Substitutions in a minibinder against the chi subunit of DNA polymerase III

Target, the gammaproteobacterial DNA polymerase III chi subunit: MTRIDFYILKASSAGEREMFACRLTEKAFEQGHSIYIHVADETAVARLDELLWTFRADSFLPHERLDVPDADIDTPIHIGFGEEPGPHDDVLINLADDVPLFFSRFRRVAEVIGGDEAHRNAGRERYRFYRDRGYPLEAHNL

Starting minibinder, 72 residues: RKKLTPEEREEKMALMREVRDPILEIILPLVEIMDELLEEVGDDSEGRAEIIASFMAQKGEYRDLYFELTRN

The two are predicted to dock like this:
Amino acid sequence: MTRIDFYILKASSAGEREMFACRLTEKAFEQGHSIYIHVADETAVARLDELLWTFRADSFLPHERLDVPDADIDTPIHIGFGEEPGPHDDVLINLADDVPLFFSRFRRVAEVIGGDEAHRNAGRERYRFYRDRGYPLEAHNL
Amino acid sequence: RKKLTPEEREEKMALMREVRDPILEIILPLVEIMDELLEEVGDDSEGRAEIIASFMAQKGEYRDLYFELTRN
Repeated sequence: MTRIDFYILKASSAGEREMFACRLTEKAFEQGHSIYIHVADETAVARLDELLWTFRADSFLPHERLDVPDADIDTPIHIGFGEEPGPHDDVLINLADDVPLFFSRFRRVAEVIGGDEAHRNAGRERYRFYRDRGYPLEAHNL
Repeated sequence: RKKLTPEEREEKMALMREVRDPILEIILPLVEIMDELLEEVGDDSEGRAEIIASFMAQKGEYRDLYFELTRN
């Protein structure tokens, strides 16, 4: 059964969610997991694609964007948006505002909640969605 | 683009990690050198930008090597 982890950030500055997602991706990658990072749109894909290479000088996290032709679907780290999550079924990191309909295909979902009011409101709605459906939930206040 | 079995996918992903790990070990000393150079130039903004750009170019070459070694 899919396990849900909420990561609740104090900071509300732009990019804090994306920075946290990069660090979480690195941790999961080092543990041998495959990762799908779900974002809101193509603009967010482009930002995260660059950020995964640059977020820390001593990181090296090869990845593929799924929104381009001929993406290598066997790469352990994918980024995408919309309703097409690709082939991974292990770790989903959600940086979008809604619960993606395919979330239950994954073993774990990480919800990254920004510190600003809009993100907190959307996060509370997603928390209720999972809770009302009986998914195991854990919240991490950072 | 041949579809791999679940077992073949797992093997390919393990190989990709085996290619990645030595590259990271090479990058770590390069970061140390960059940090030392940044310390030497202090708050000279042009000097700092040049040092960072040189490191990013080196990292980019290892990024290219990774994809050359792992692409089908």

The binder laid two helices across a site made largely of target loops. Helix 1 ran from an acidic patch at target D72 and D74 to a hydrophobic patch formed by target F29, F60 and P62. Helix 2 covered target W53 and the loop after it. All structures and binding effects here were computed, not measured. Each mutant was compared with the baseline, the best design up to that point.

The first mutant carried R20Y in helix 1. Binder R20 lay against target F29, F60 and P62, formed a salt bridge with E30 and hydrogen-bonded to the F60 backbone. For R20Y, the model expected binding to hold, and the baseline stayed. Tyrosine lost the salt bridge but kept the packing and the hydrogen bond, suggesting that the charge was dispensable.

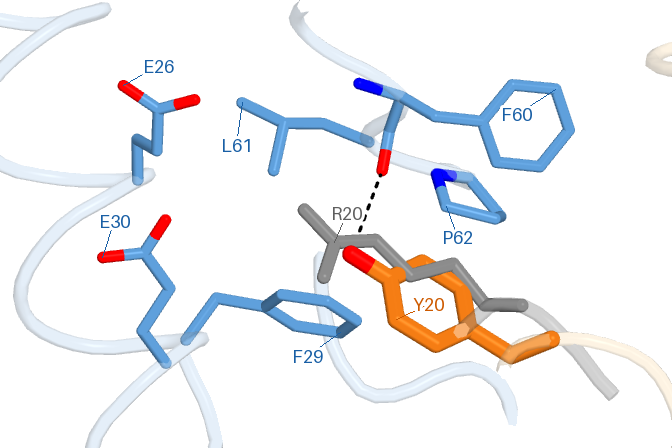
R20Y near target F29, E30, F60 and P62, with the old side chain gray, the new one orange and target residues blue. Here and below, any dashes link polar atoms that lie close in one sampled model; the text goes by what most predictions agree on, which may be fewer bonds.

F67P replaced a helix 2 phenylalanine that rested on target W53. In this mutant, predicted binding was weaker than in the baseline. Proline made no lasting contact with the target. Losing the aromatic packing probably mattered, and proline may also have disturbed the helix.

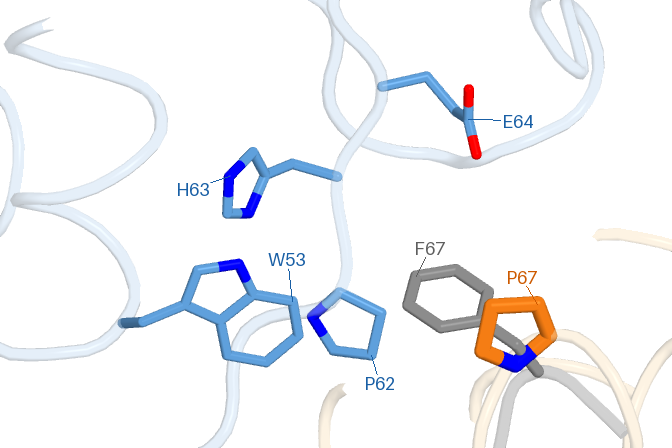
F67P near target W53, P62, H63 and E64.

K12Y, R17A and K59L came together. In helix 1, binder K12 paired with target D72 and D74, while binder R17 hydrogen-bonded to the backbone of target F29, G32 and H33. In helix 2, K59 bonded to the backbone of target W53, R56, A57 and S59. With these introduced, predicted affinity fell sharply. The model could not place the binder reliably. Each substitution removed a positively charged group that had made polar contacts, so none could be blamed alone.

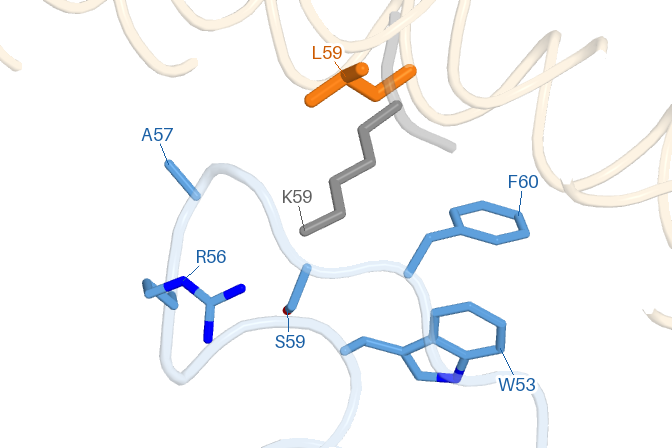
K59L, laid onto the baseline's pose, near target W53, R56, A57 and S59.

R17W and R20Y changed the binder arginines that shared target F29 and bonded to nearby backbone. The pair left an equally good binder in the prediction and was not kept. Binder W17 leaned on target F29, and binder Y20 covered target F29, F60 and P62. Neither retained the backbone hydrogen bonds, so broad aromatic surfaces may have compensated.

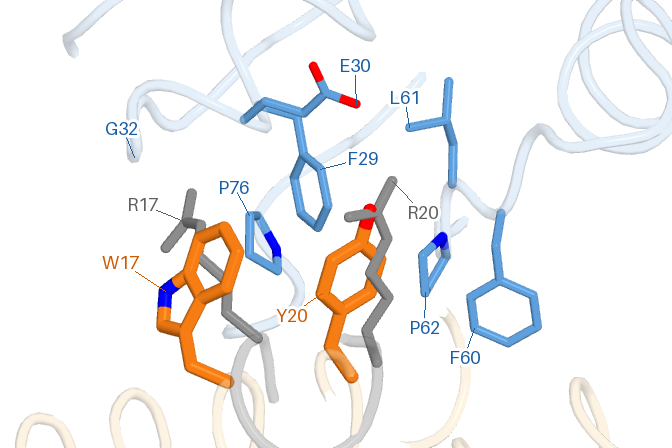
R17W and R20Y near target F29, G32, F60 and P62.

R9N altered an arginine early in helix 1 that formed a salt bridge with target D74, touched P87, and hydrogen-bonded to H88 and the I73 backbone. The computed outcome was a loss of binding. Asparagine held none of these contacts, probably because it was too short to reach and had no charge to offer the acidic loop.

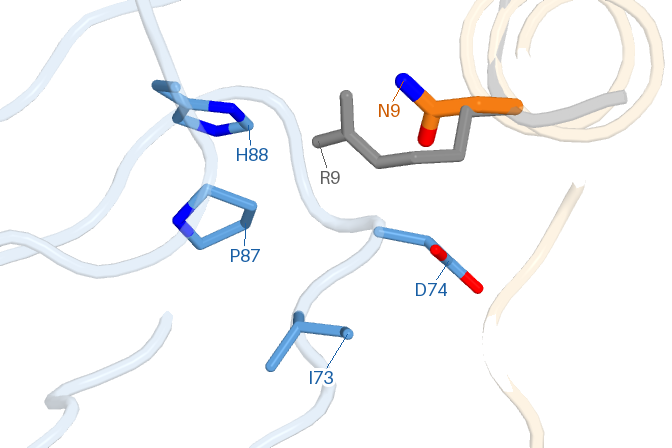
R9N near target I73, D74, P87 and H88.

R1M and N72Q changed the binder's ends, where R1 grazed target D70 and N72 had no regular partner. The model expected binding to hold, and neither was adopted. The new residues did not engage the target, consistent with the termini contributing little.

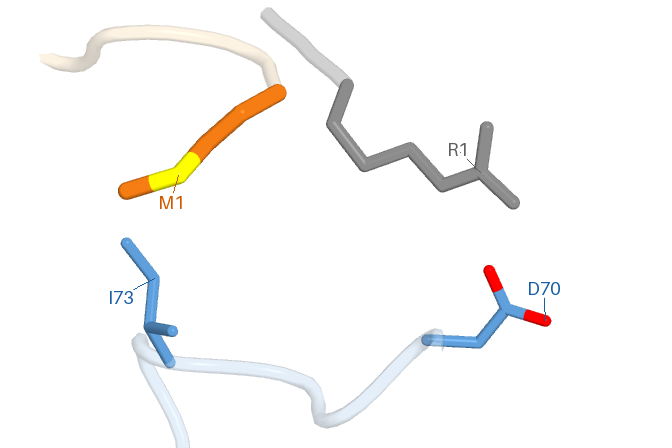
R1M near target D70 and I73.

The next mutant combined R1H, R17Q and R20I, replacing binder arginines that respectively brushed target D70, bonded to the backbone around G32, and spanned E30 and the hydrophobic patch. Its modelled binding was weaker than the baseline's. Binder H1 was disengaged, Q17 only skimmed target F29, and I20 kept the packing without the polar bonds. Binder R9 also lost its salt bridge to target D74. Glutamine and isoleucine may have been too small to compensate as the aromatic pair seemed to.

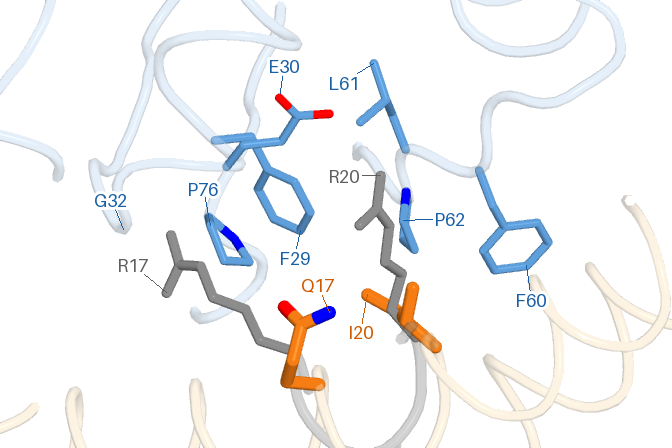
R17Q and R20I near target F29, E30, G32 and F60.

R20M and F67M changed the binder residues lying on the target's hydrophobic patch and on its W53. With both introduced, predicted affinity fell. Binder M20 still covered the patch but made no polar bonds, M67 only brushed target W53, H63 and E64, and binder R17 lost part of its hold. Flexible methionine seemed an incomplete substitute at one or both positions.

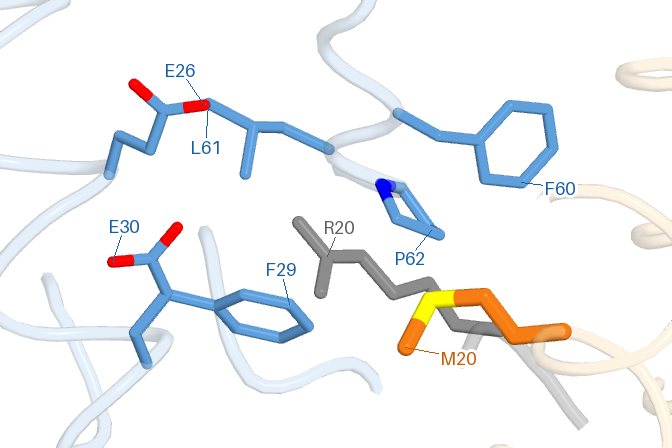
R20M near target F29, E30, F60 and P62.

R1D and R20A replaced the binder's terminal arginine near target D70 and its central one on target F29, F60 and P62. They left a weaker binder by prediction. Binder D1 found no stable partner, while A20 reached target F60 and P62 but lost F29, E30 and the backbone hydrogen bond. Since position 1 had tolerated methionine, the truncation at 20 was the likelier cause, although an added acid near target D70 could also have hurt.

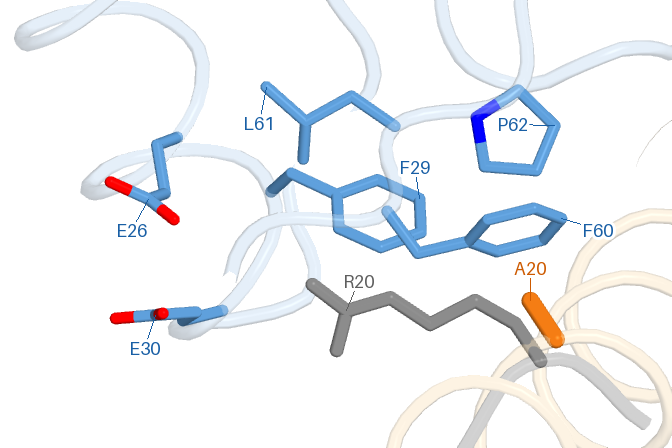
R20A near target F29, E30, F60 and P62.

R63E reversed the charge of a helix 2 residue that lay against target W53. The predicted outcome was a large loss of binding. Glutamate still touched target W53 and added F60, but binder K59 lost its bond to the target R56 backbone, and binder L24 left target S59. Packing alone hardly explained so large an effect. Repulsion was plausible, since target E50 had been close enough to pair with binder R63 in the F67P mutant.

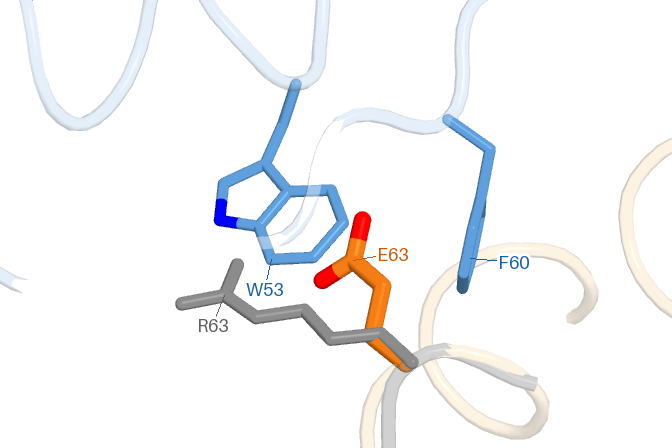
R63E near target W53 and F60.

R20I, Y66V and F67I were made together. Binder R20 and Y66 converged from the two helices on target F60 and P62, and binder F67 met target W53. The model expected binding to fall steeply and found no dependable arrangement for the complex. Shorter, beta-branched side chains probably covered this surface poorly and suited the helices less well, though their separate effects were unknown.

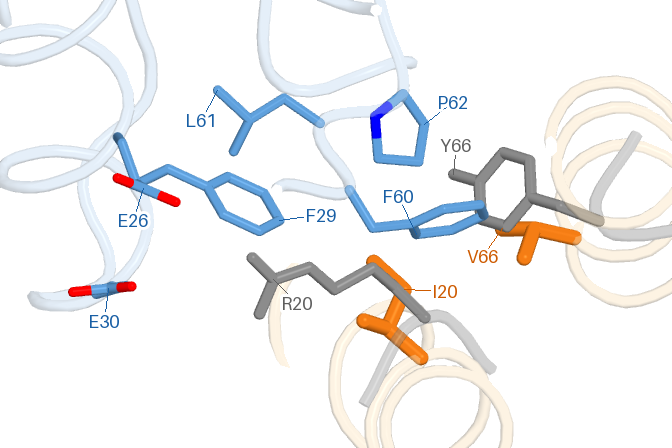
R20I and Y66V near target F29, E30, F60 and P62.

L28F and K59M altered a helix 1 leucine resting on target D58 and the helix 2 lysine bonded to the backbone of the same target loop. In this mutant, computed binding was far weaker than in the baseline. Binder F28 kept the contact with target D58, whereas M59 merely grazed target S59 and F60. Lysine's ammonium group can donate hydrogen bonds to clustered backbone carbonyls and methionine cannot, making K59M the more likely cause.

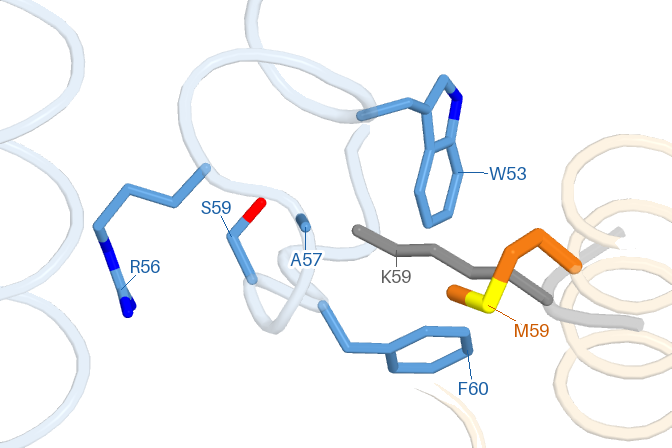
K59M near target W53, R56, A57 and S59.

E7R and K12R both lay in helix 1, where E7 had no lasting target contact and K12 paired with target D72 and D74. With these introduced, predicted affinity rose, and the mutant became the baseline. Binder R12 kept the lysine's partners and R7 remained unengaged, so the contacts did not explain the gain. A more positive surface near the acidic loop may have helped, but neither substitution was tested alone.

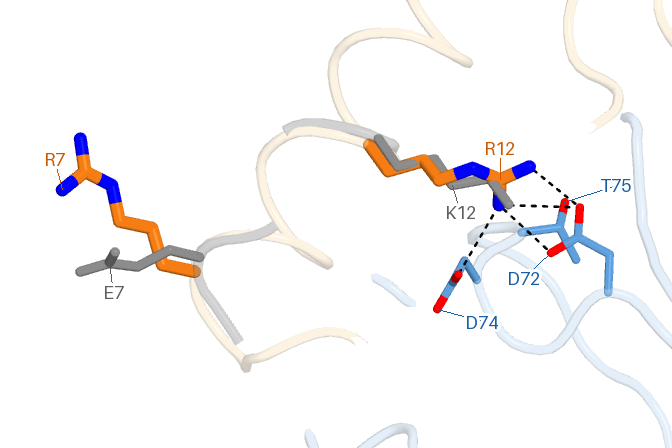
E7R and K12R with target D72, D74 and T75.

R20K, M34R and Y66R followed. Binder R20 and Y66 shared target F60 and P62, while M34 in helix 1 lightly touched target A57. The combination left a much weaker binder in the model, with no trustworthy bound structure. Trading the tyrosine ring for a charge beside the hydrophobic patch was one possible cause, and lysine may also have been a poor replacement for arginine's flat end group.

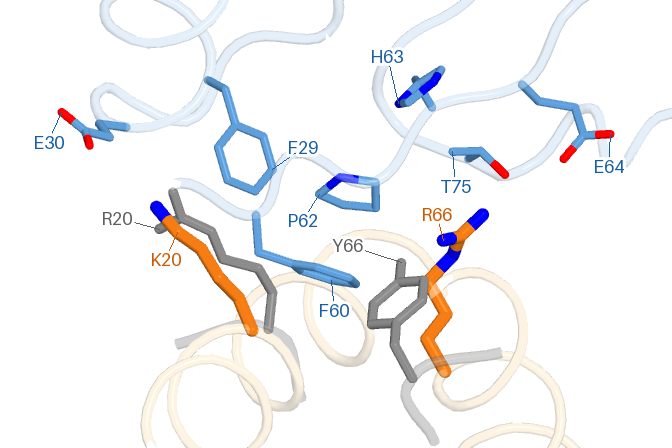
R20K and Y66R near target F29, E30, F60 and P62.

M56W replaced a helix 2 methionine that only just reached target T54. The predicted outcome was a gain in binding, and W56 joined R7 and R12 in the baseline. Tryptophan settled against target T54 and A57 with no contacts lost elsewhere. Its large, rigid ring probably buried surface that methionine had left exposed.

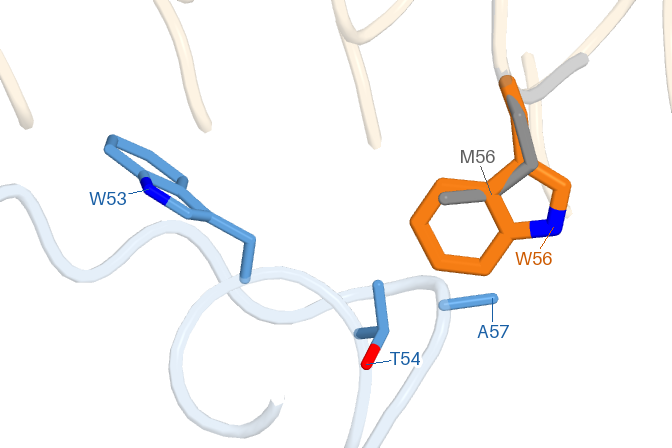
M56W near target W53, T54 and A57.

M13F changed a helix 1 residue that sat on target P76. The model expected binding to hold, so the baseline stayed. Phenylalanine spread across target D74, T75, P76 and H88, but its neighbours' contacts shifted. Binder R12 traded its salt bridge with target D74 for a backbone hydrogen bond, and binder R17 lost its bond to target G32. The gains and losses may have cancelled.

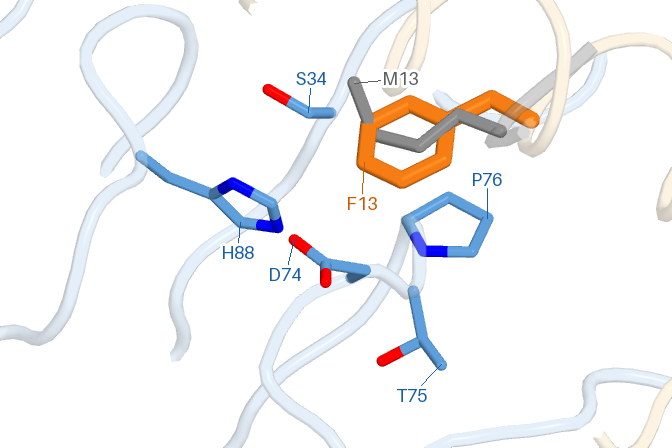
M13F near target D74, T75, P76 and H88.

R17L and I27A were paired in helix 1. Binder R17 lay against target F29, G32 and P76 and hydrogen-bonded to the backbone of G32 and H33, while binder I27 rested on target F60. In this mutant, predicted binding was far weaker than in the baseline, and the binder's position became uncertain. Leucine offered neither arginine's hydrogen bonds nor the broad ring of the tolerated tryptophan, and alanine was probably too short to reach target F60. Either substitution, or both, could have caused the loss.

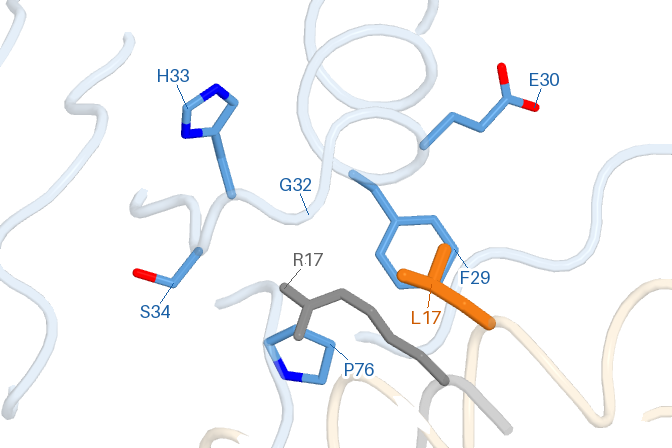
R17L near target F29, G32, H33 and P76.

M13F was then combined with P22E and M34K, all in helix 1. Binder M13 rested on target P76, P22 had no steady partner, and M34 skimmed target A57. With these introduced, computed affinity rose, and all three were carried forward. Binder F13 made the same broad contacts as before, E22 stayed off the target, K34 still only skimmed it, and binder R20 gained a salt bridge with target E26. Because M13F alone had been neutral, the gain seemed to need at least one of the others. Removing a proline from within the helix may have steadied the segment bearing R20.

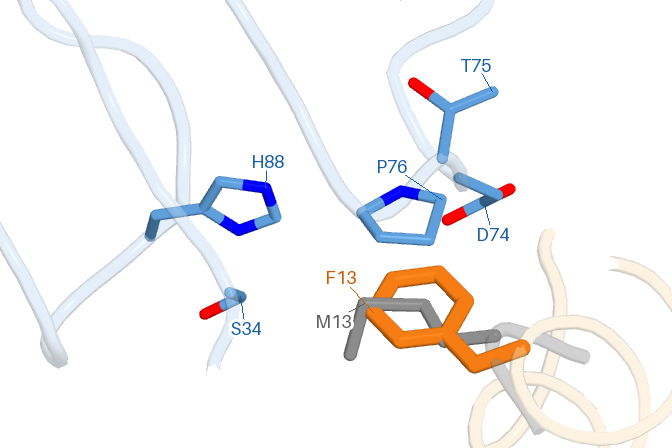
M13F beside target S34, D74, T75, P76 and H88.

F13N replaced the binder phenylalanine that now covered target D74, T75, P76 and H88. The predicted outcome was no real change in binding, and F13 stayed. Asparagine only grazed target D74 and P76, and binder R9 lost its hydrogen bonds to target I73 and H88. However, binder R12 recovered its salt bridge with target D74, and binder M16 and R17 regained packing on target D74 and P76, respectively. The neighbours seemed able to make up for a smaller side chain at 13.

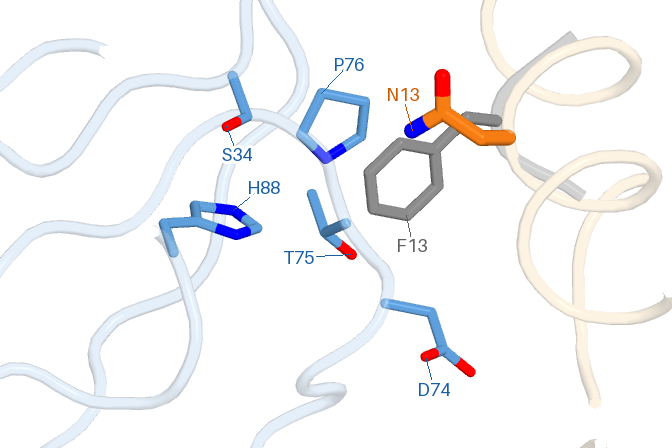
F13N near target D74, T75, P76 and H88.

The best design carried E7R, K12R, M13F, P22E, M34K and M56W. It was predicted to bind far better than the starting minibinder, and its interface was modelled with confidence.

Final minibinder: RKKLTPREREERFALMREVRDEILEIILPLVEIKDELLEEVGDDSEGRAEIIASFWAQKGEYRDLYFELTRN

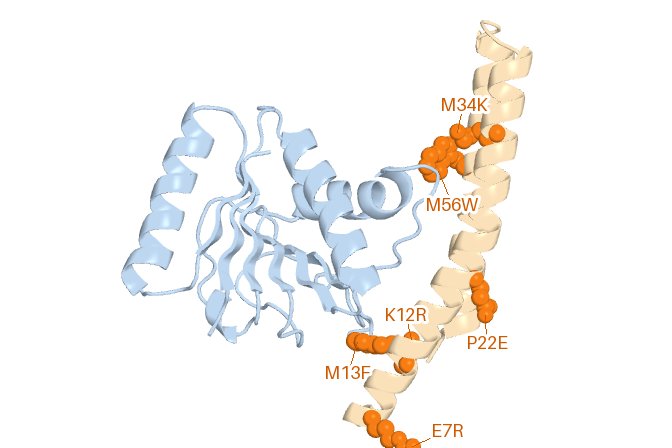
The whole final complex, with the target pale blue, the binder pale orange and the side chains that differ from the start as orange spheres.

Along helix 1, the predictions favored long, positive side chains at binder positions 9 and 12, facing the target's acidic loop at D72 and D74. Binder positions 17 and 20, facing target F29, F60, P62 and nearby backbone, did best with large side chains ending in a flat group: arginine, or tyrosine at 20 with or without tryptophan at 17. Every mutant with an aliphatic residue at either position was predicted to bind worse, although each also carried other substitutions. Position 13 and the termini were tolerant, and R7, E22 and K34 arrived in favorable combinations without their own contributions being established.

Along helix 2, the predictions favored tryptophan at 56 against target T54 and A57, lysine at 59 to hydrogen-bond with the backbone of the target loop, and aromatic rings at 66 and 67 over target F60, P62 and W53. They argued against an acid in place of binder R63, proline at 67 and, on the evidence of combined substitutions, a nonpolar residue at 59 or the loss of the ring at 66.